# Designing a minibinder for a DUF1400 domain-containing protein

The target is a DUF1400 domain-containing protein from Neosynechococcus sphagnicola.

Target sequence: MTLGLSASMMTVMVGSLTAPAMAASRISFWYGPFQQSVSTSSLRQYVQTQQASSDVSGLLRFMKPQDREGLVNVLKVSLPIDVVTVSRLLNSPAGDQLLNKLSPMFIRRDQAGVVALRGAIVLASSSKNGLGILSILEAYPAREVNISIPEILSLTKNGGFEGLMGSFLK

Starting binder sequence: SDEEERRRRLQRRIERTMRRVAEMVRELAEDEDDDDDDDDDLGRRFVLSLLKILFMVRHVFYEFLAQ

Predicted structure:
């Protein structure tokens, strides 16, 4: 019976907030056919303690030491934004545009990318570590999160620091 | 009002956070010479792309808060 659409919404709201059963435990980074995987807990440990387990060390060997420090600093950023504000933002037109721009970074076989990302960001905003890139990945509704490196790198097509700072300073 | 004060505090905290991130990006870029071929530096581009995600989130918040 599907009569419980209202009860289903009620149950989903409470259940989703208390039991993210599909919280990601593994992150796989894809560059074409090549893949590197880390556990979410190992990556969190690296960010918090700068101690790299073997899976994280495998990922880091493609990065220069200064870039590793930059990675830690970016991943530890927490935006102090409450869940109500985040939810309102993500349901605004500007929020929809953001989600559409970011969702291609997550490799999926379905068309639920925007919905999944919205849910992950809302859940991350109420996590104990606050809203950040790592908490979004940890809250993503899949046991394994598949990330496209080329899609991420496309965000800086116009160059590195000067392109980024030019956009920021405008 | 209470909502307006909350919005101001939120905006200030976000701006402080993003200012720290901007300083970190500046140091990363200034850490090496600027004549290097950065097209092959996947690690650096990856970090800068993650940082751009944070800037995009900041921009959307400012647009949302300014209405």
């Amino acid at each position: 019976m599907t009569l419980g659409l209202s009860a289903s919404m009620m149950t989903v709201m409470v259940g989703s907030l208390t039991a993210p059963a599909m919280a990601a435990s593994r992150i796989s980074f894809w560059y074409g056919p090549f893949q590197q995987s880390v556990s979410t807990s190992s990556l969190r440990q690296y960010v918090q303690t700068q101690q790299a387990s073997s899976d994280v060390s495998g990922l880091l060997r493609f990065m220069k030491p200064q870039d590793r420090e930059g990675l830690v600093n970016v991943l530890k950023v927490s935006l102090p934004i409450d869940v109500v504000t985040v939810s309102r933002l993500l349901n605004s037109p500007a929020g929809d545009q953001l989600l559409n721009k970011l969702s291609p970074m997550f490799i999926r076989r379905d068309q639920a990318g925007v919905v999944a990302l919205r849910g992950a960001i809302v859940l991350a905003s109420s996590s104990k570590n606050g809203l950040g890139i790592l908490s979004i990945l940890e809250a993503y509704p899949a046991r394994e999160v598949n990330i496209s490196i080329p899609e991420i790198l496309s965000l800086t097509k116009n160059g590195g620091f000067e392109g980024l700072m030019g956009s920021f300073l405008k | 009002s209470d909502e307006e004060e909350r919005r101001r505090r939120l905006q200030r905290r976000i701006e402080r956070t993003m200012r720290r991130v901007a300083e970190m990006v500046r140091e990363l870029a200034e850490d090496e010479d600027d004549d290097d071929d950065d097209d092959d530096d996947l690690g650096r581009r990856f970090v800068l792309s993650l940082l751009k995600i944070l800037f995009m989130v900041r921009h959307v918040f400012y647009e949302f808060l300014a209405q």

Every structure and outcome here is a computer prediction, and no binding was measured.

## Design 1

Q: How is F46Y with F61H expected to bind relative to the starting binder, our first reference?

A: Binding is likely to be greatly impaired. In the binder's second helix, F46 packs against target L71, I149 and I152, and F61 against target I81, T85 and L89. The variant cannot be placed reliably. Both swaps bring polar groups onto largely hydrophobic surfaces, which may be costly.

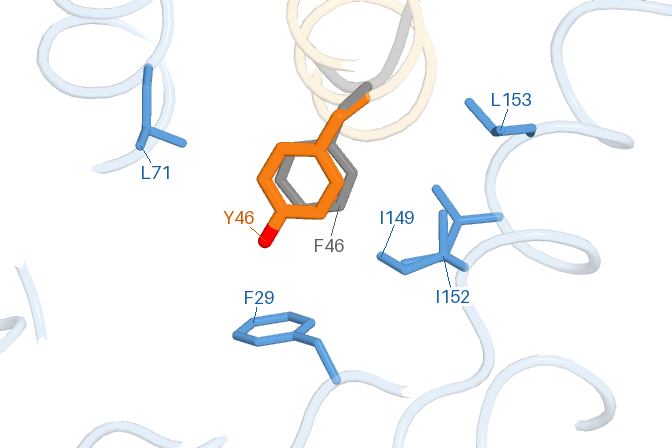
F46Y is shown near target F29, L71, I149, I152 and L153, with the old side chain gray, the new one orange and target residues blue. Only one of the repeated predictions is pictured each time, with dashes for its possible hydrogen bonds; some don't hold up in repeat predictions, and the text doesn't count them.

## Design 2

Q: Do M24Q and R45S enhance binding?

A: No, they sharply reduce predicted binding. Binder M24, in the first helix, rests on target N73. Binder R45, in the second, lies against target L153 and hydrogen-bonds to its backbone. The variant's position is uncertain. Serine probably lacks arginine's reach, though the glutamine could also contribute.

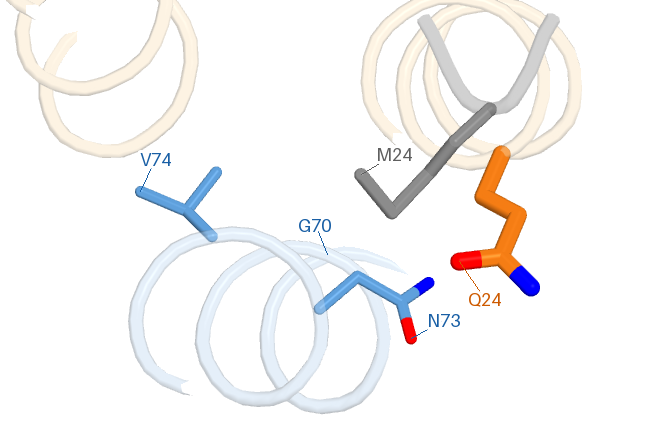
M24Q is shown near target G70, N73 and V74.

## Design 3

Q: Do L28P and R44P disrupt association with the target?

A: Yes, predicted association is severely disrupted. Binder L28 meets target Q66, and binder R44 has a backbone hydrogen bond with target D67. No dependable complex emerges. Both positions are helical, and proline, which lacks a backbone amide hydrogen, may distort either helix.

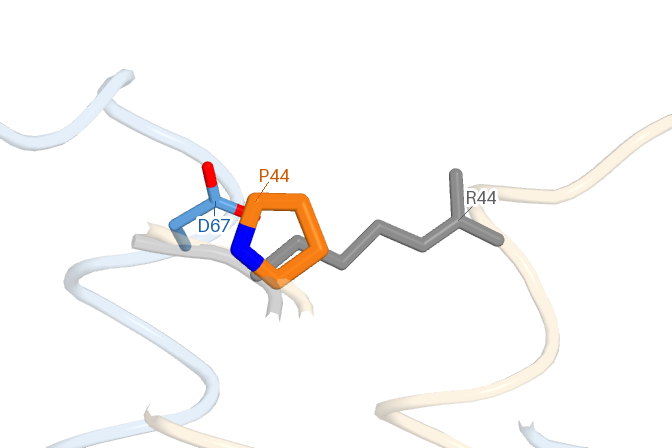
R44P is shown near target D67.

## Design 4

Q: How does the D31E, F64W variant bind compared with the reference?

A: It is predicted to bind far more weakly. Binder loop residue D31 only grazes target Q66, while F64, late in the second helix, sits against target R88, L89 and S92. Tryptophan may be too bulky there, but with no trustworthy placement and a second swap present, that remains a guess.

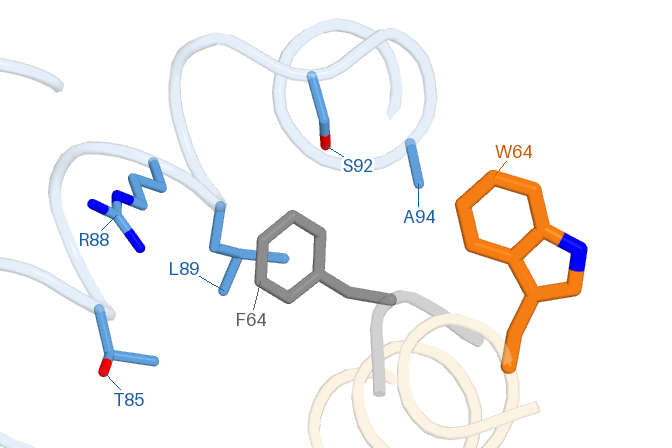
F64W, laid onto the earlier design's pose, is shown near target T85, R88, L89, S92 and A94.

## Design 5

Q: Are R6Y and D33A likely to make the binder stickier?

A: Yes, likely stickier. Early in the binder's first helix, R6 has no lasting target contact, whereas Y6 hydrogen-bonds to target D82 and T85. Tyrosine's rigid ring may hold its hydroxyl well for these polar partners. Binder loop position 33 makes no stable contact before or after, and binder L54 gains packing with target L79. Neither swap is tested alone, so the gain belongs to the pair. Both carry forward in the new reference.

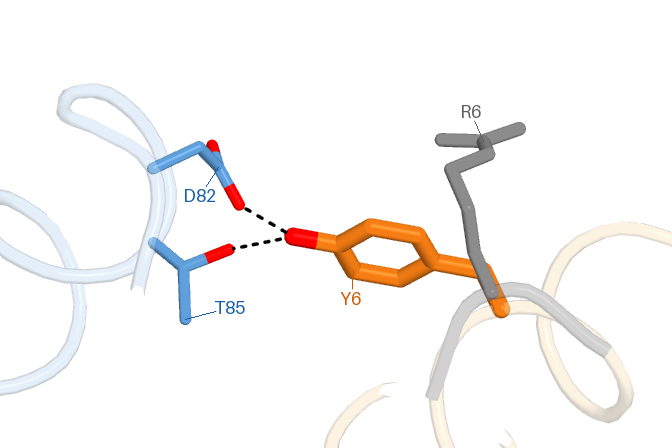
R6Y is shown near target D82 and T85.

## Design 6

Q: What binding outcome is expected from G43D with R44K?

A: Binding is likely to be much poorer than the reference's. Binder G43 lightly touches target F62, M63 and D67, and binder R44 has its backbone hydrogen bond with D67. The variant has no well-defined position. Aspartate could crowd the space glycine leaves and repel target D67, while lysine may be an imperfect substitute for arginine.

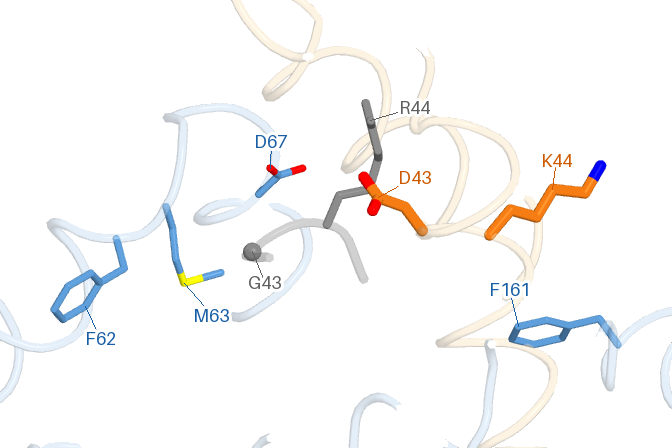
G43D and R44K, laid onto the earlier design's pose, are shown near target F62, M63, D67 and F161.

## Design 7

Q: Does the E15R, D31L variant enhance binding?

A: No, predicted binding falls steeply. Binder position 15, in the first helix, has no persistent target contact either way, and L31 lies against target Q66 as D31 does. Binder F61 gains target I81, while binder L54 loses target L79. These small shifts do not explain so large a drop.

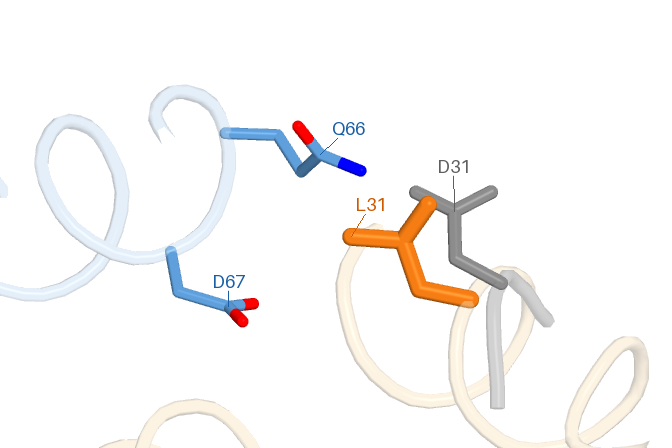
D31L is shown near target Q66 and D67.

## Design 8

Q: Do R26T and R44Q disrupt association?

A: Yes, a major disruption is predicted. Binder R26 has no regular target partner, while R44 hydrogen-bonds with target D67 through the backbone. Where the variant sits is unclear. Glutamine removes a positive charge near that aspartate, and threonine suits a helix less well than arginine, so either could matter.

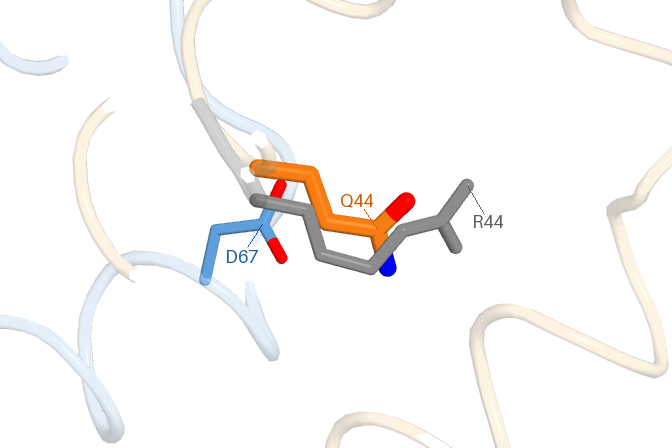
R44Q is shown near target D67.

## Design 9

Q: How does V60L with F64Q bind compared with the reference?

A: It binds far more weakly in the prediction. In the binder's second helix, V60 contacts target L89, A94 and L98; L60 trades L89 for G95. Binder Q64 keeps target L89 but loses the phenylalanine's contacts with R88 and S92. Binder Y6 also loses its bond to target T85, amid other packing shifts. A longer side chain beside a lost ring may fit this patch poorly.

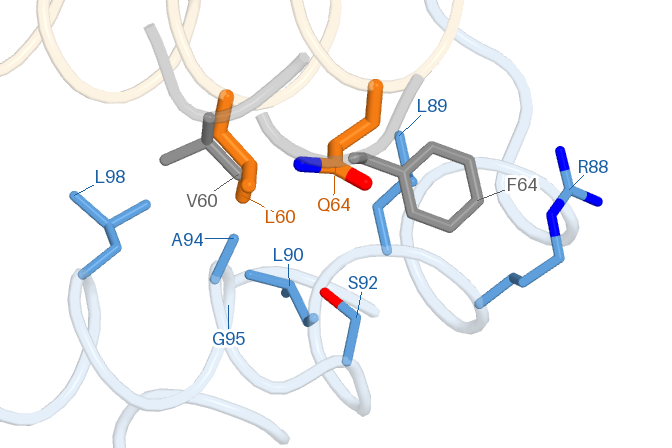
V60L and F64Q are shown near target R88, L89, L90, S92, A94, G95 and L98.

## Design 10

Q: Are E15M and F46M likely to make the binder stickier?

A: No, binding is likely about unchanged, and the reference stays. Binder position 15 still has no settled contact. Binder F46 touches target F29, L71, I149 and I152; M46 keeps the isoleucines and exchanges the others for L153. Binder F64 loses target S92. Flexible, nonpolar methionine seems an adequate filler, suggesting that this pocket does not require a ring.

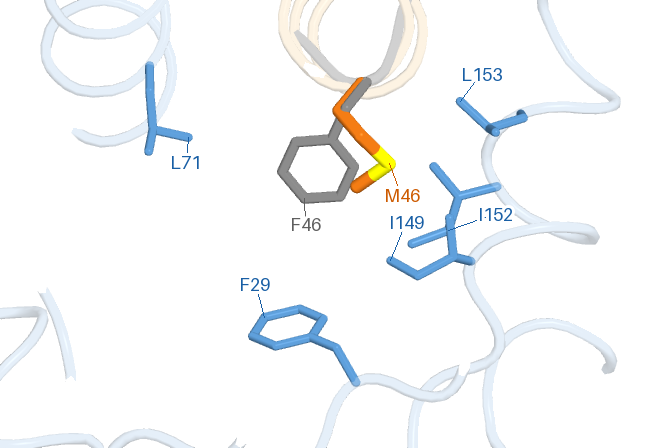
F46M is shown near target F29, L71, I149, I152 and L153.

## Design 11

Q: What is the expected outcome of L10W with F55M?

A: Binding is likely to be heavily impaired. Binder L10 skims target P80, I81 and T85, while W10 packs against I81 and T85. Binder F55 rests on target L164, M165 and F168, but M55 only brushes F161 and M165. Binder Y6 loses its bond to target T85, and binder M24 and L54 lose some packing. Poorer coverage of the target's last helix, or crowding by tryptophan, could be responsible.

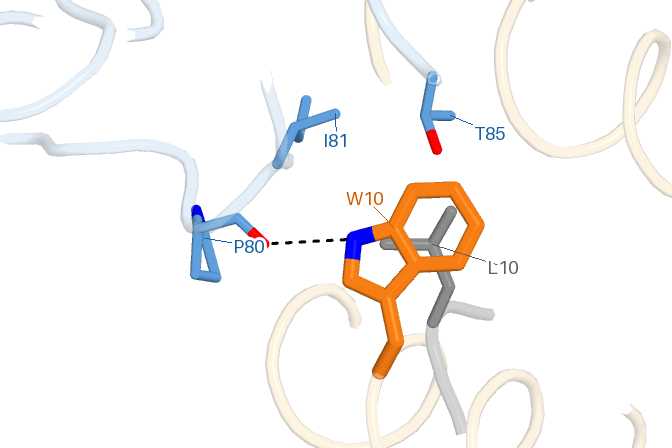
L10W is shown near target P80, I81 and T85.

## Design 12

Q: Do M18F and F61L enhance binding?

A: Yes, they enhance predicted binding. In the binder's first helix, M18 scarcely reaches target L79, whereas F18 packs against it. In the second, F61 contacts target L89, and L61 contacts both I81 and L89. Binder L54 gives up target L79. The two nonpolar replacements may together fit this hydrophobic stretch better, though their shares cannot be separated. Both join Y6 and A33 in the new reference.

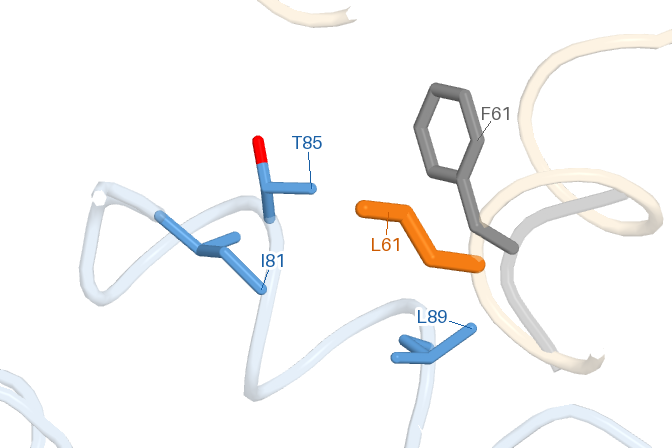
F61L is shown near target I81, T85 and L89.

## Design 13

Q: Do R26L and K52V disrupt association?

A: Yes, predicted association is weakened. Binder R26 grazes target F168, while L26 packs against M165. Binder K52, midway along the second helix, lies against target L155, G160 and F161 and hydrogen-bonds to the L155 backbone. V52 contacts L155 and L164 but cannot make that bond. Binder L54 also loses target I133. These losses may outweigh the gains, which include a salt bridge from binder R44 to target D67.

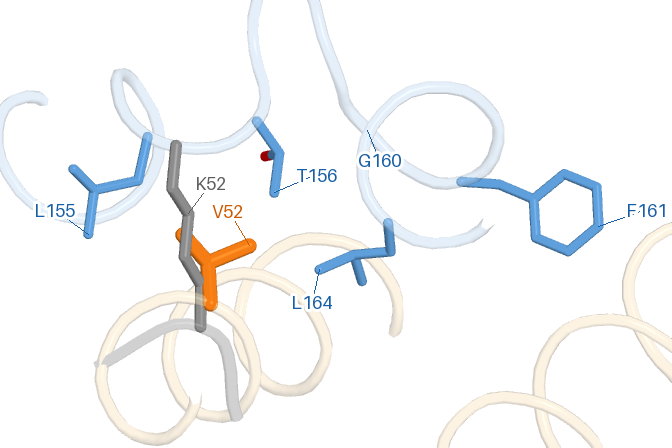
K52V is shown near target L155, T156, G160, F161 and L164.

## Design 14

Q: How does the L10M, D31L variant bind compared with the reference?

A: It is predicted to bind about as the reference does, and is not kept. Binder M10 turns a light touch on target I81 into packing, and binder L31 gains target Q66. Binder R44 exchanges its backbone bond with target D67 for packing and a salt bridge. However, binder D41 approaches the like-charged D67, and binder Y6 loses its bond to target T85. Gains and losses may cancel. D31L, also in design 7, is evidently not always harmful.

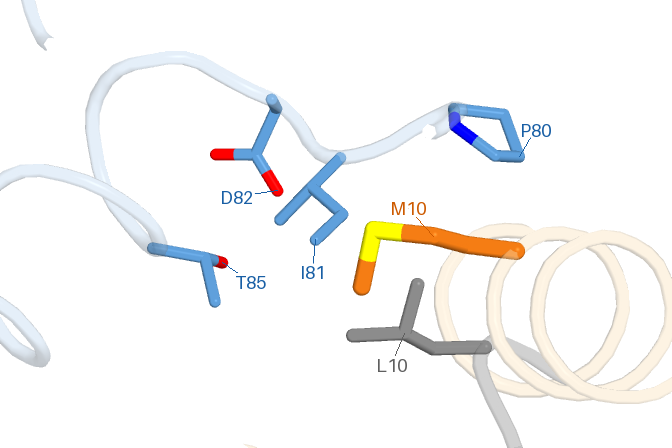
L10M is shown near target P80, I81, D82 and T85.

## Design 15

Q: Are R45S and L50K likely to make the binder stickier?

A: No, likely far less sticky. Binder R45 hydrogen-bonds to target T156 and the L153 backbone, while binder L50 nestles against target V74 and I133. No convincing arrangement is found for the variant. Serine probably forfeits those bonds, and lysine would put a charge among hydrophobic side chains.

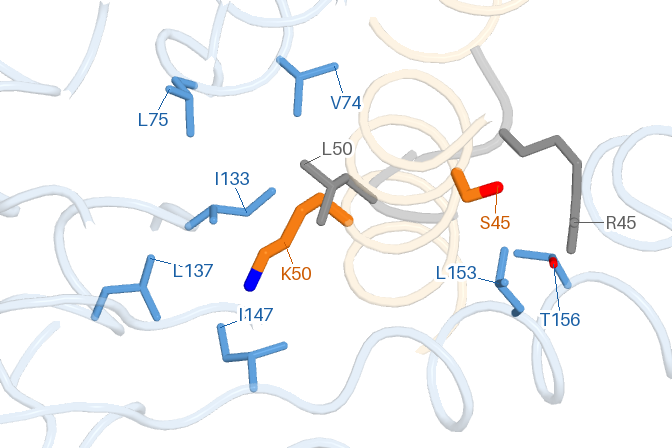
L50K and R45S are shown near target V74, L75, I133, L137, I147, L153 and T156.

## Design 16

Q: What binding outcome is expected from E27R with V57F?

A: Binding is likely comparable, so the reference stands. Binder E27 has no lasting partner, while R27 forms a salt bridge with target E69. Binder V57 touches target L79, and F57 also reaches L98, I121 and I136. Binder A29 gains target F161, but binder K52 loses F161 and L155, including its hydrogen bond. There seems to be room for a ring, with the gains perhaps offset at K52.

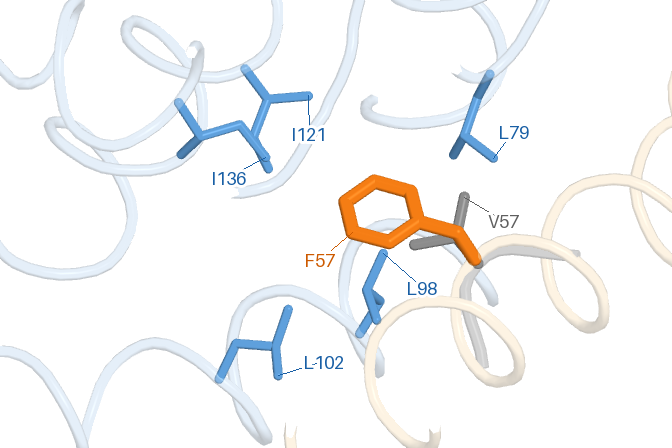
V57F is shown near target L79, L98, L102, I121 and I136.

## Design 17

Q: Do A22V and L50K enhance binding?

A: No, they greatly reduce predicted binding. Binder A22 sits against target F168, and binder L50 against target V74 and I133. As in design 15, the L50K-containing variant cannot be positioned with confidence. Burying a charge is a plausible shared cause, though the bulkier valine may add to the loss.

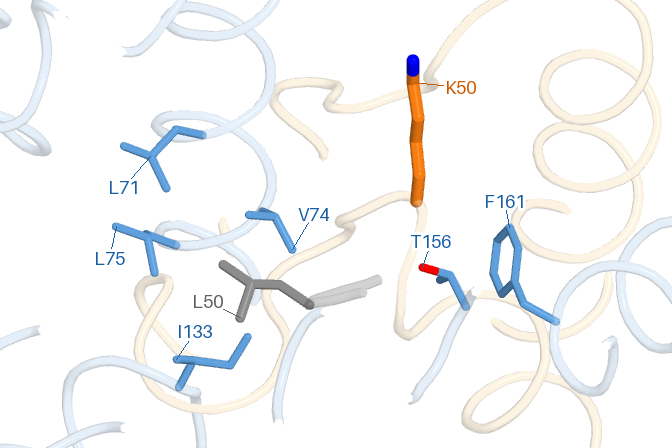
L50K, laid onto the earlier design's pose, is shown near target L71, V74, L75, I133, T156 and F161.

## What this target wants

The best binder is design 12, carrying R6Y, M18F, D33A and F61L. It is predicted to bind far better than the starting binder, with a confidently modelled interface.

Final sequence: SDEEEYRRRLQRRIERTFRRVAEMVRELAEDEADDDDDDDDLGRRFVLSLLKILFMVRHVLYEFLAQ

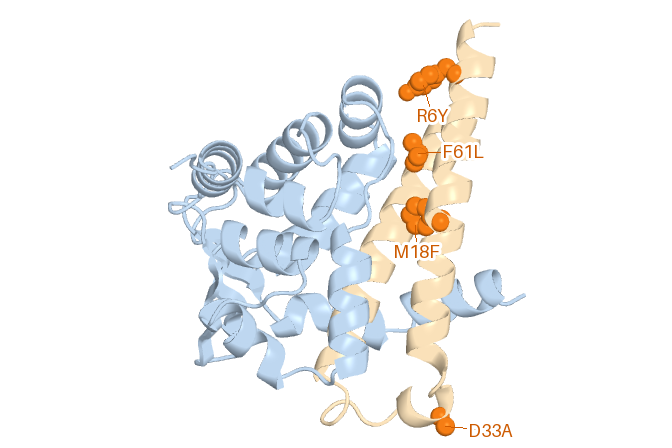
The whole final complex is shown with the target pale blue, the binder pale orange and side chains that differ from the start as orange spheres.

The predictions favor a hydrophobic face on the binder's second helix, built from F46, V47, L50, I53, L54, F55, M56, V57, V60, L61 and F64. Methionine appears tolerated at 46 and phenylalanine at 57. The first helix adds nonpolar cover, with binder I14, F18 and V21 along the target loop from V77 to I81.

They also favor polar side chains that reach specific partners: binder Y6 to target D82 and T85, binder R45 to target T156 and the L153 backbone, and binder K52 to the target L155 backbone. Arginine is worth keeping at binder position 44, near target D67.

Since all swaps come in pairs, the cautions are inferences. The predictions disfavor polar or charged groups at binder positions 46, 50 and 61, helical prolines, acid at 43, shortening R45 or K52, and replacing F55 or F64. Extra contacts alone do not ensure better predicted binding, especially when existing ones are lost.